# An antibody Fv against a DUF4878 domain-containing protein

The starting design is an antibody Fv that sits across helices and neighbouring strands of a DUF4878 domain-containing protein from Solirubrobacterales. All structures and outcomes here are computed predictions, judged at the binding interface, and none has been measured.

Target sequence: MTVRTRRLAALLAALSAFAAGCGGESDTDLVRDTVRSYGEASAKKDYQRICDDLVAKELLRSVEAVGLPCELAFKRGLQEVKNPRVEVGEVTVNKSKALVQVRSSAEGQPDSQDTLELTLEGGEWRISSLAKAQPQPPQPAAP

Starting design: VH: EVQLVESGGGLIQPGGSLRLSCAASGLTLNKYWMHWVRQAPGKGLEWVSVLYFLNNKNYADSVKGRFTISRNNSKNTLYLQMNSLRAEDTAIYYCARLEKLGFYSWGQGTLVTVSS VL: DIQMTQSPSSVSASVGDRVTITCRASQGIDSYLAWYQQKPGKAPQLLIYAGSNLASGVPPRFSGSGSGTDFTLTITSLQPEDFASYYCQQSDVFSPYTFGGGTKVEIK

Structure prediction before any mutation:
Amino acid sequence: MTVRTRRLAALLAALSAFAAGCGGESDTDLVRDTVRSYGEASAKKDYQRICDDLVAKELLRSVEAVGLPCELAFKRGLQEVKNPRVEVGEVTVNKSKALVQVRSSAEGQPDSQDTLELTLEGGEWRISSLAKAQPQPPQPAAP
Amino acid sequence: EVQLVESGGGLIQPGGSLRLSCAASGLTLNKYWMHWVRQAPGKGLEWVSVLYFLNNKNYADSVKGRFTISRNNSKNTLYLQMNSLRAEDTAIYYCARLEKLGFYSWGQGTLVTVSS
Amino acid sequence: DIQMTQSPSSVSASVGDRVTITCRASQGIDSYLAWYQQKPGKAPQLLIYAGSNLASGVPPRFSGSGSGTDFTLTITSLQPEDFASYYCQQSDVFSPYTFGGGTKVEIK
């Protein structure tokens, strides 16, 4: 009883310290995690993960306007792309919106720099895709 | 009213480069699959490239490695960078928006002529 | 790549005629097929999407049918403004978009 009670007390004390001082992951970290998960799912061709977990309703409406189910639309967009990678840069969070600088690459294509928009939905950060008329980073110089 | 306006076509020698632009009004380009489609004089339509959601890209085999599709969101403009041009690249180039499994909106096209 | 074989390559017809254009895919594409009209010097315009659905503003004399590999565009009463070239286009999930070779409809 004392050993079990001591372990339970230590776990509760650790959780209380984090709750009092730090809380969980920052919104910046959570936003990075969503974008990295998208890059990973894209590389693995895990269209179900993209559609169910990583995209926001606004982006899903644009995908459905194509006329395909979400998984088929992303399959069409990713099936012929070899070795896609997404590198996360600067993250800016403002309330329920986030902007993320990314470098995207794939085999046989030049790298590109883009800004993704994410939105908070039901406690999860999801990619809402590209913000309207957003400032762009300077155009990259040719290597 | 949706408008797509292509520009940047012209006469160029083989091996040269051009950049085509497609300026959009009445829509936000980054919310749609945007395409380039070309038509050689007196010939049929040939798909060239697509820019998908989240900037995933694909190209026809005939242009892969030579052409690059891109977008500037602040200018609401789609681009096609064409390098190492060949005579068979001579065509009218259209930008088009995909919706409902069809190219619903088209620009007027811009002519690219590749000849000595 | 999925090849689209379109026939005939041209047809001459009179106002009021029924015109039928066929398109055959080299492998099954379900209903992922569109039809376009292109007038000389103009960009193509969408007529039919997803095999059989009329695009907005398209007159009901145009119809699309078929699925799988064999598709048909029909104009049931040809009008003077229907003089144009017509193209089928497939958008199967597994391949780039591919157009048929076109059909030129000439009005006598």

Binder residues carry H: for the heavy chain or L: for the light chain, and residues without a prefix belong to the target. Numbering is sequential along each chain.

CDR-H2 lays H:Phe53 and H:Leu54 on a largely hydrophobic patch around the target's Leu59. CDR-H3 pairs its backbone with Ala65 and Val66 at the end of a helix. On the next helix, Arg76 is surrounded by H:Trp33, H:Tyr52 and CDR-L3.

## CDR-H2 and the surrounding aromatics

In the first trial, H:Leu54 goes to Asn, L:Tyr32 to His and L:Tyr97 to Arg. The leucine rests against Tyr38, Leu59 and Ile127, while the tyrosines touch Leu68 and Arg76, respectively. Would these mutations strengthen how the binder grips the target?

No, the predicted grip is far weaker than in the starting design, and the variant cannot be placed reliably. A polar amide on a hydrophobic patch and a positive charge beside Arg76 are both plausible causes, though neither is tested alone.

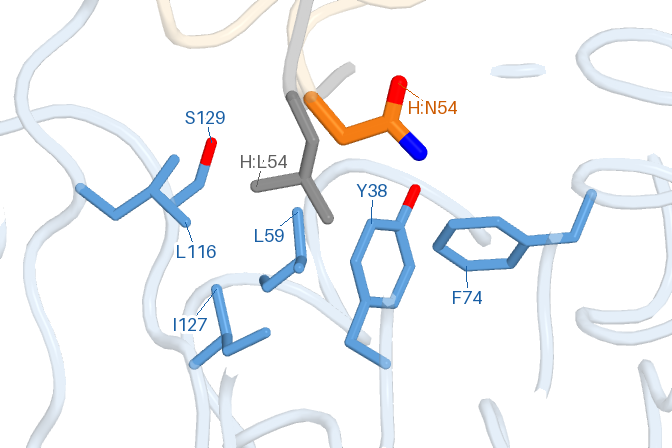
H:Leu54 to Asn, overlaid on the earlier pose, with the old side chain gray, the new one orange and target residues including Tyr38, Leu59 and Ile127 blue. Throughout, dashed lines are the polar contacts of just the one model drawn; the text counts only contacts that most of the models share.

H:Tyr59, at the far end of CDR-H2, leans on Gln109. With H:Tyr59 to Arg, does the binder become less sticky toward the target?

Yes, it is predicted to be much less sticky, with no dependable bound arrangement. A flexible, charged chain may be a poor substitute for the ring, but that contact alone hardly explains so large an effect.

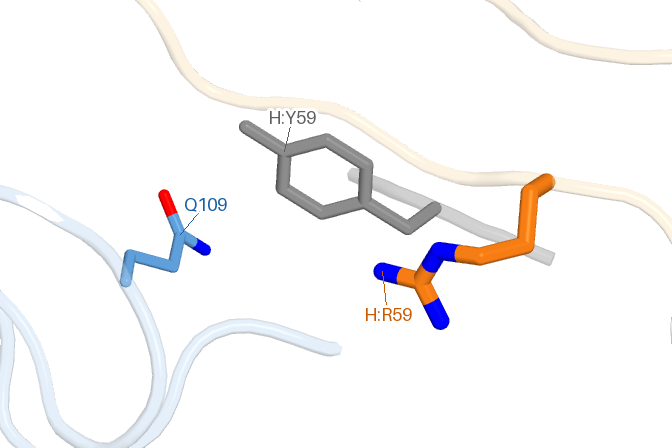
H:Tyr59 to Arg beside the target's Gln109.

H:Trp33 spans Val66, Ala73 and Arg76, and H:Phe53 covers Leu59, Ser62, Val63 and Val66. The backbone of L:Ser95 hydrogen-bonds to Arg76. What happens to binding with H:Trp33 to Leu, H:Phe53 to Arg and L:Ser95 to Gln?

It likely goes down sharply, and the new contacts are too uncertain to describe. Removing both broad rings probably leaves the helices poorly covered, while arginine would bring charge onto a mostly nonpolar surface.

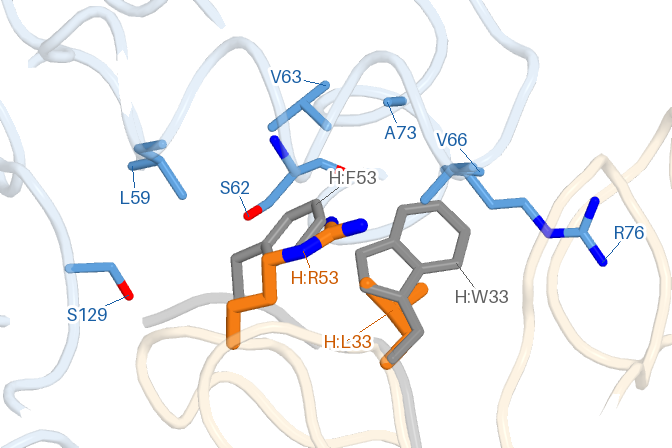
H:Phe53 to Arg and H:Trp33 to Leu, overlaid on the earlier pose near the target's Leu59, Val63, Val66, Ala73 and Arg76.

H:Tyr52 lies against Arg76 and Gly77 and hydrogen-bonds to the Arg76 backbone. H:Leu98 only grazes Val66, and H:Thr28 has no lasting contact. Is combining H:Thr28 to Ser, H:Tyr52 to Lys and H:Leu98 to Arg expected to enhance or reduce affinity?

It is expected to reduce it greatly, and no convincing complex emerges. Lysine would replace a flat ring with a positive charge next to Arg76, and arginine seems ill suited to the neighbourhood of Val66. The starting design remains the best design so far.

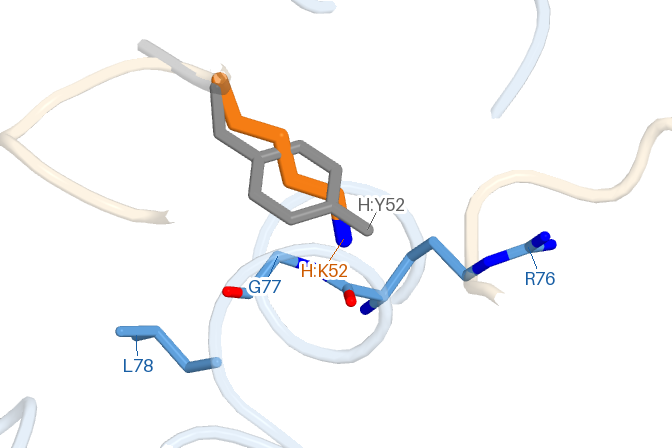
H:Tyr52 to Lys, overlaid on the earlier pose beside the target's Arg76, Gly77 and Leu78.

## The light chain near Leu68 and Leu72

L:Val93 in CDR-L3 makes a nonpolar contact with Leu72. How does L:Val93 to Thr alter the way the binder recognises the target?

Predicted recognition improves, and the mutation is carried forward. The threonine only brushes Leu72, Arg76 and Gln79. Elsewhere, H:Asn58 gains a hydrogen bond to Glu80, while Arg76 loses its bond to the L:Ser95 backbone and its packing with L:Tyr97. Threonine keeps valine's branched shape but adds a hydroxyl, which may suit this partly polar edge, although the mixed contact changes give no clear explanation.

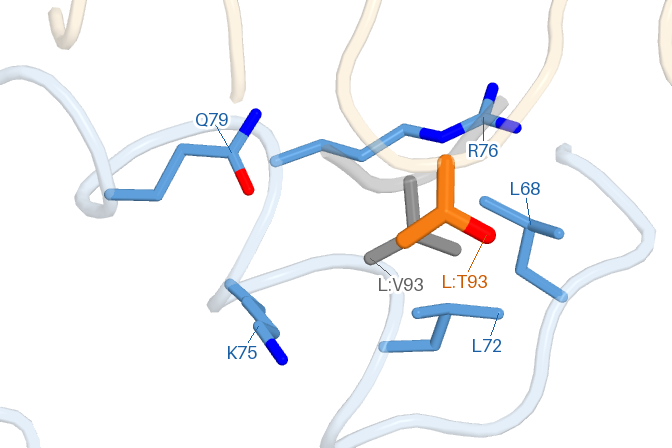
L:Val93 to Thr among the target's Leu68, Leu72, Lys75, Arg76 and Gln79.

The ring of L:Tyr32 in CDR-L1 rests on Leu68, in the loop between the target's helices. How does L:Tyr32 to Asp fare compared with the best design so far?

It fares far worse in the prediction. Aspartate finds no stable partner, H:Phe53 loses touch with Leu59, and the bond from H:Asn58 to Glu80 disappears. A short, charged side chain probably cannot cover Leu68 as the ring does, and the disturbance appears to reach the heavy chain.

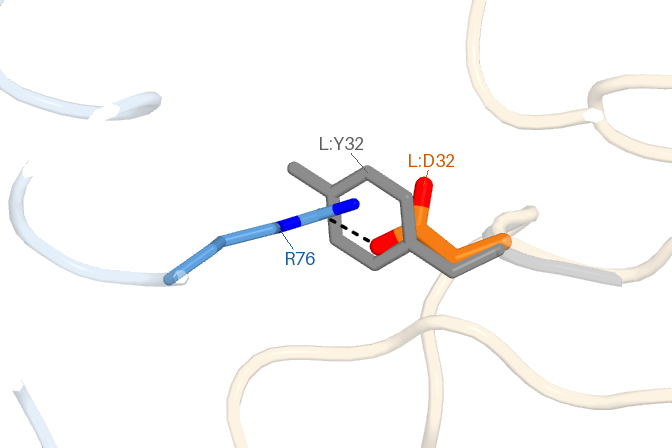
L:Tyr32 to Asp near the target's Arg76, with the earlier binder overlaid on the new pose.

The next trial combines H:Phe53 to Leu, H:Leu101 to Ile and L:Tyr32 to Ser. The phenylalanine covers the helix from Leu59 to Val66, the other two touch Leu68, and H:Leu101 also pairs backbones with Val66. Would these mutations strengthen the grip?

No, the modelled grip weakens. H:Leu53 reaches only Ser62 and Val63, H:Ile101 keeps its backbone bond but touches Gly67 instead of Leu68, and L:Ser32 holds nothing steadily. Packing also lapses between H:Leu54 and Leu59, H:Asn55 and Asp114, and L:Phe94 and Gln79. Thinner hydrophobic coverage is a likely reason.

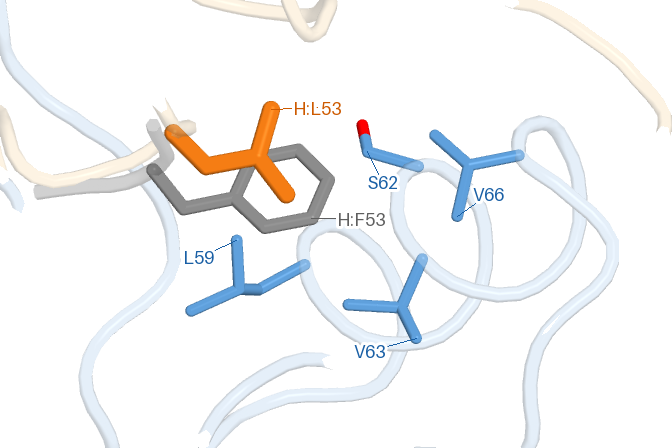
H:Phe53 to Leu against the target's Leu59, Ser62, Val63 and Val66.

## The stretch from Arg76 to Glu80

H:Tyr52 contacts Arg76 and Gly77, while the backbones of L:Ser91 and L:Asp92 hydrogen-bond to Arg76. With H:Tyr52 to Ser, L:Ser91 to Tyr and L:Asp92 to Gln, does the binder become less sticky?

Yes, it is predicted to be far less sticky, and its position on the target becomes uncertain. The set may disrupt the surroundings of Arg76 by removing a ring on one side, adding bulk on another and neutralising a nearby negative charge.

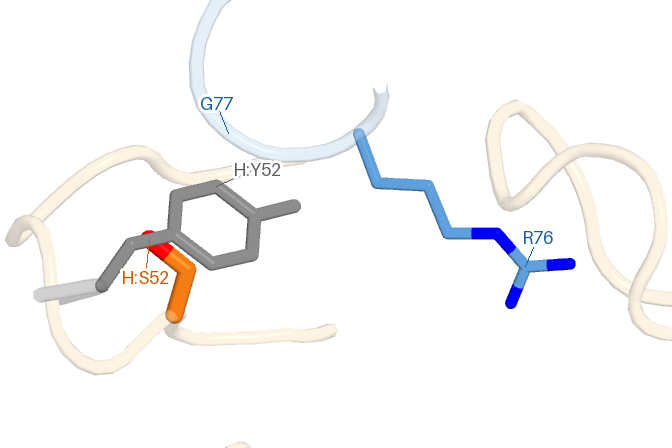
H:Tyr52 to Ser beside the target's Arg76 and Gly77.

H:Asn58 hydrogen-bonds to Glu80, H:Leu98 just reaches Val66, and L:Phe94 lies on Lys75 and Gln79. What happens to binding with H:Asn58 to Ala, H:Leu98 to Phe and L:Phe94 to Gly?

It likely goes up, and all three mutations join the best design so far. H:Phe98 now packs against Val66. H:Ala58 only skims Glu80, as L:Gly94 does Arg76 and Gln79, but L:Ser95 gains a hydrogen bond to Glu80. The new ring may fill space beside Val66, and glycine may let CDR-L3 settle differently, though their contributions cannot be separated.

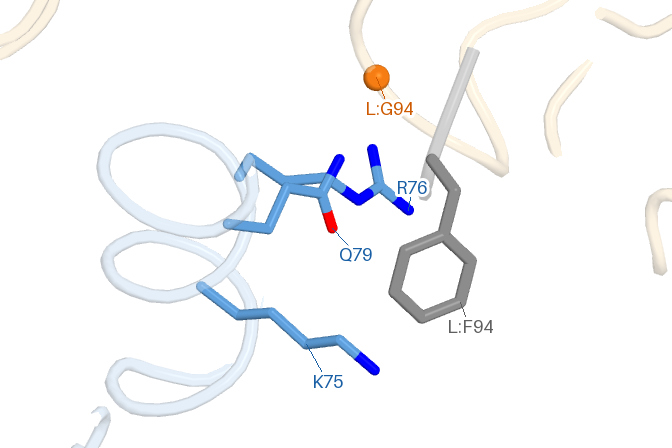
L:Phe94 to Gly near the target's Lys75, Arg76 and Gln79.

H:Asn56 sits against Gly77 and Leu78, and L:Ser95 bonds to Glu80. H:Leu101 pairs backbones with Val66 and touches Gly67 and Leu68. Are H:Asn56 to Leu, H:Leu101 to Phe and L:Ser95 to Leu together expected to enhance or reduce affinity?

They are expected to reduce it substantially, and the binder adopts a different pose. H:Leu56 adds contact with Phe74, but H:Phe101 has no consistent contact, and L:Leu95 trades the Glu80 bond for a backbone bond to Arg76. One reading is that phenylalanine is too bulky for the helix end, while leucine lacks the hydroxyl that suits Glu80.

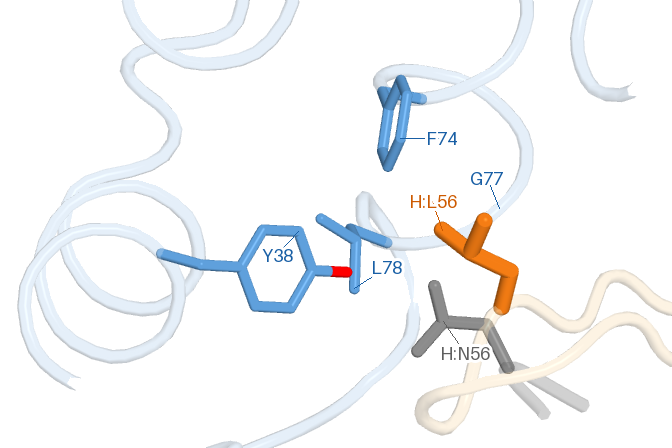
H:Asn56 to Leu among the target's Tyr38, Phe74, Gly77 and Leu78.

## The strands around Asp114 and Leu130

H:Asn30 hydrogen-bonds to the Leu130 backbone, H:Phe53 covers the helix from Leu59 to Val66, and H:Asn55 bonds to Asp114 while touching Leu130. How do H:Asn30 to Ala, H:Phe53 to Leu and H:Asn55 to Gln alter recognition?

Predicted recognition worsens. Alanine loses the Leu130 bond, leucine again misses Val66, and the longer glutamine bonds to the target's Ser104 instead of Asp114. A new salt bridge between L:Asp92 and Arg76 apparently does not compensate. Side-chain reach may matter here as much as chemical class.

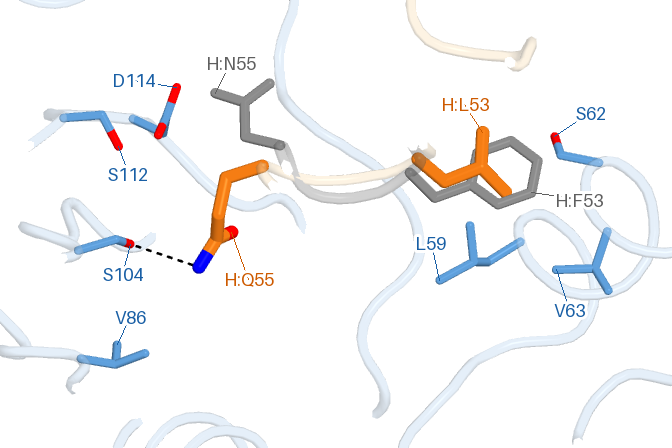
H:Phe53 to Leu and H:Asn55 to Gln, with target residues including Leu59, Val63, Ser104 and Asp114.

While H:Asn55 engages Asp114 and Leu130, H:Lys100 bonds through its backbone to Ala65 and Val66, as L:Asp92 does to Arg76. How does a variant with H:Asn55 to Arg, H:Lys100 to Thr and L:Asp92 to Gln compare with the best design so far?

It is computed to fare much worse, with no trustworthy placement. Arginine could in principle pair with Asp114, but it may be too long for the space asparagine occupies. Branched threonine might also disturb the CDR-H3 backbone.

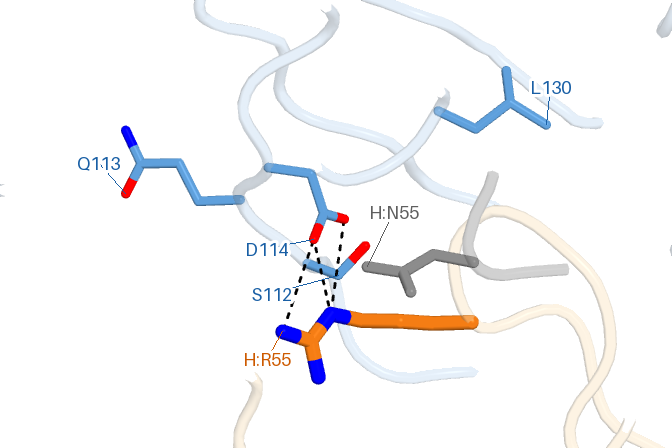
H:Asn55 to Arg near the target's Ser112, Gln113, Asp114 and Leu130.

## The CDR3 loops and their neighbours

L:Asp92 and L:Thr93 use their backbones to bond to Arg76 and Gln79, respectively, and L:Ser95 bonds to Glu80. Would L:Asp92 to Ser, L:Thr93 to Ser and L:Ser95 to Thr strengthen the grip?

No, predicted binding stays roughly where it was, and the mutations are not kept. Both backbone bonds survive, while L:Thr95 has only glancing contact with Gln79 and Glu80. This loop probably tolerates small polar replacements because much of its contact runs through the main chain.

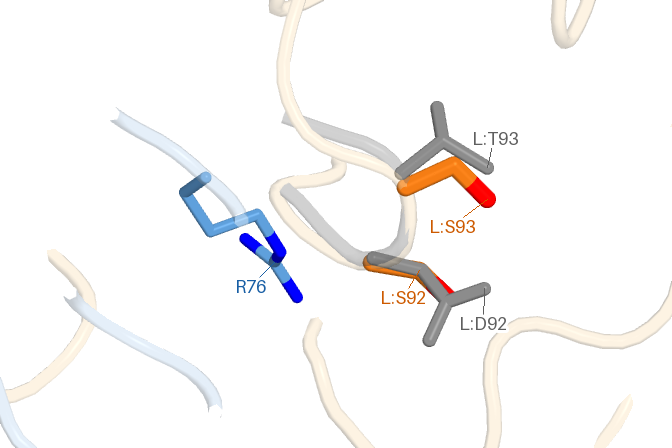
L:Thr93 to Ser and L:Asp92 to Ser beside the target's Arg76.

H:Tyr52 lies on Arg76 and Gly77, H:Leu54 nestles among Tyr38, Leu59 and Ile127, and L:Tyr97 now only grazes Arg76. With H:Tyr52 to Gly, H:Leu54 to Ile and L:Tyr97 to Pro, does the binder become less sticky?

Yes, it is expected to be far less sticky, and no bound pose can be trusted. Glycine removes the ring and its hydroxyl, isoleucine changes the branching at the hydrophobic patch, and proline constrains the backbone. Any of these could contribute.

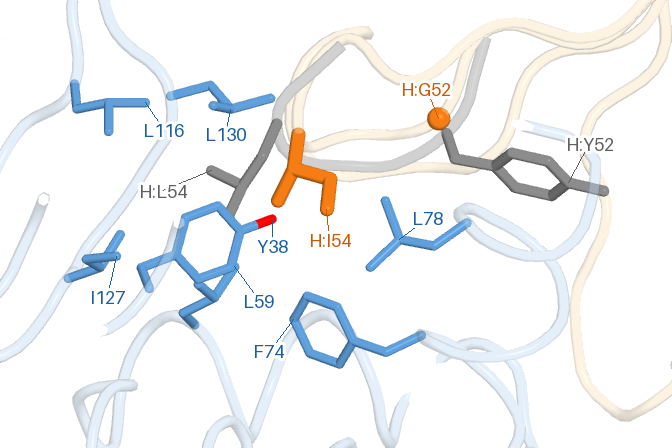
H:Leu54 to Ile and H:Tyr52 to Gly, with target residues including Tyr38, Leu59, Leu78 and Ile127.

H:Leu101 pairs backbones with Val66 and rests on Gly67 and Leu68, whereas H:Gly102 and H:Tyr104 make no regular contact. What happens to binding with H:Leu101 to Val, H:Gly102 to Ala and H:Tyr104 to Ser?

It likely goes up, and these mutations are kept. Valine preserves leucine's contacts, and the other two positions still have no steady partner. H:Tyr52 and L:Ser91 lose their hydrogen bonds with Arg76, so the contacts do not explain the gain. A better-settled CDR-H3 is one possibility.

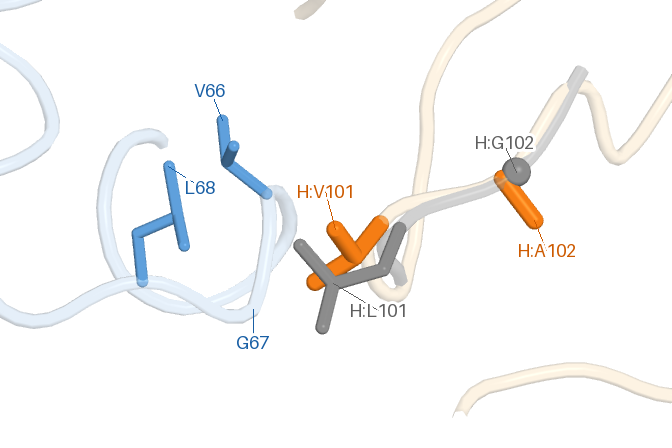
H:Leu101 to Val and H:Gly102 to Ala beside the target's Val66, Gly67 and Leu68.

## The whole interface

The best design overall carries H:Asn58 to Ala, H:Leu98 to Phe, H:Leu101 to Val, H:Gly102 to Ala, H:Tyr104 to Ser, L:Val93 to Thr and L:Phe94 to Gly. It is predicted to be far better than the start, with a confidently modelled interface.

Final design: VH: EVQLVESGGGLIQPGGSLRLSCAASGLTLNKYWMHWVRQAPGKGLEWVSVLYFLNNKAYADSVKGRFTISRNNSKNTLYLQMNSLRAEDTAIYYCARFEKVAFSSWGQGTLVTVSS VL: DIQMTQSPSSVSASVGDRVTITCRASQGIDSYLAWYQQKPGKAPQLLIYAGSNLASGVPPRFSGSGSGTDFTLTITSLQPEDFASYYCQQSDTGSPYTFGGGTKVEIK

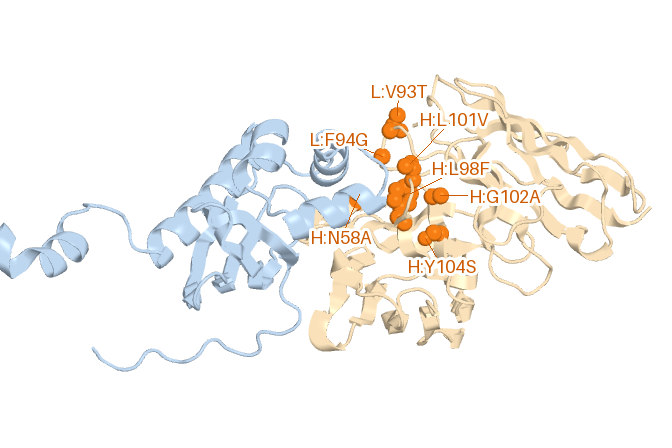
The final complex, with the target pale blue, the binder pale orange and side chains that differ from the start as orange spheres.

The predictions favor broad aromatic coverage of the target's helices and their connecting loop: H:Trp33 across Val66, Leu68, Ala73 and Arg76, H:Tyr52 on Arg76 and Gly77, H:Phe53 from Leu59 to Val66, H:Phe98 on Val66 and L:Tyr32 on Leu68. H:Leu54 supplies an aliphatic fit among Tyr38, Leu59 and Ile127. Most of these preferences are inferred from combined mutations.

Around this core, they favor short polar side chains, with H:Asn30 at Leu130, H:Asn55 at Asp114, H:Asn56 at Tyr38 and L:Ser95 at Glu80. CDR-H3 keeps its backbone paired with Ala65 and Val66, with a compact valine at H:101, while CDR-L3 accepts small residues. The framework also joins the final interface, where H:Lys64 forms a salt bridge with Glu80, and H:Asn73 and H:Ser74 bond to the backbone at Ala131 and Lys132.

The predictions argue against shrinking the core rings, adding positive charge near Arg76 or the hydrophobic patch, lengthening H:Asn55 and crowding H:101. The clearest warnings, each tested alone, are L:Tyr32 to Asp and H:Tyr59 to Arg, both of which exchange an aromatic ring for a charge.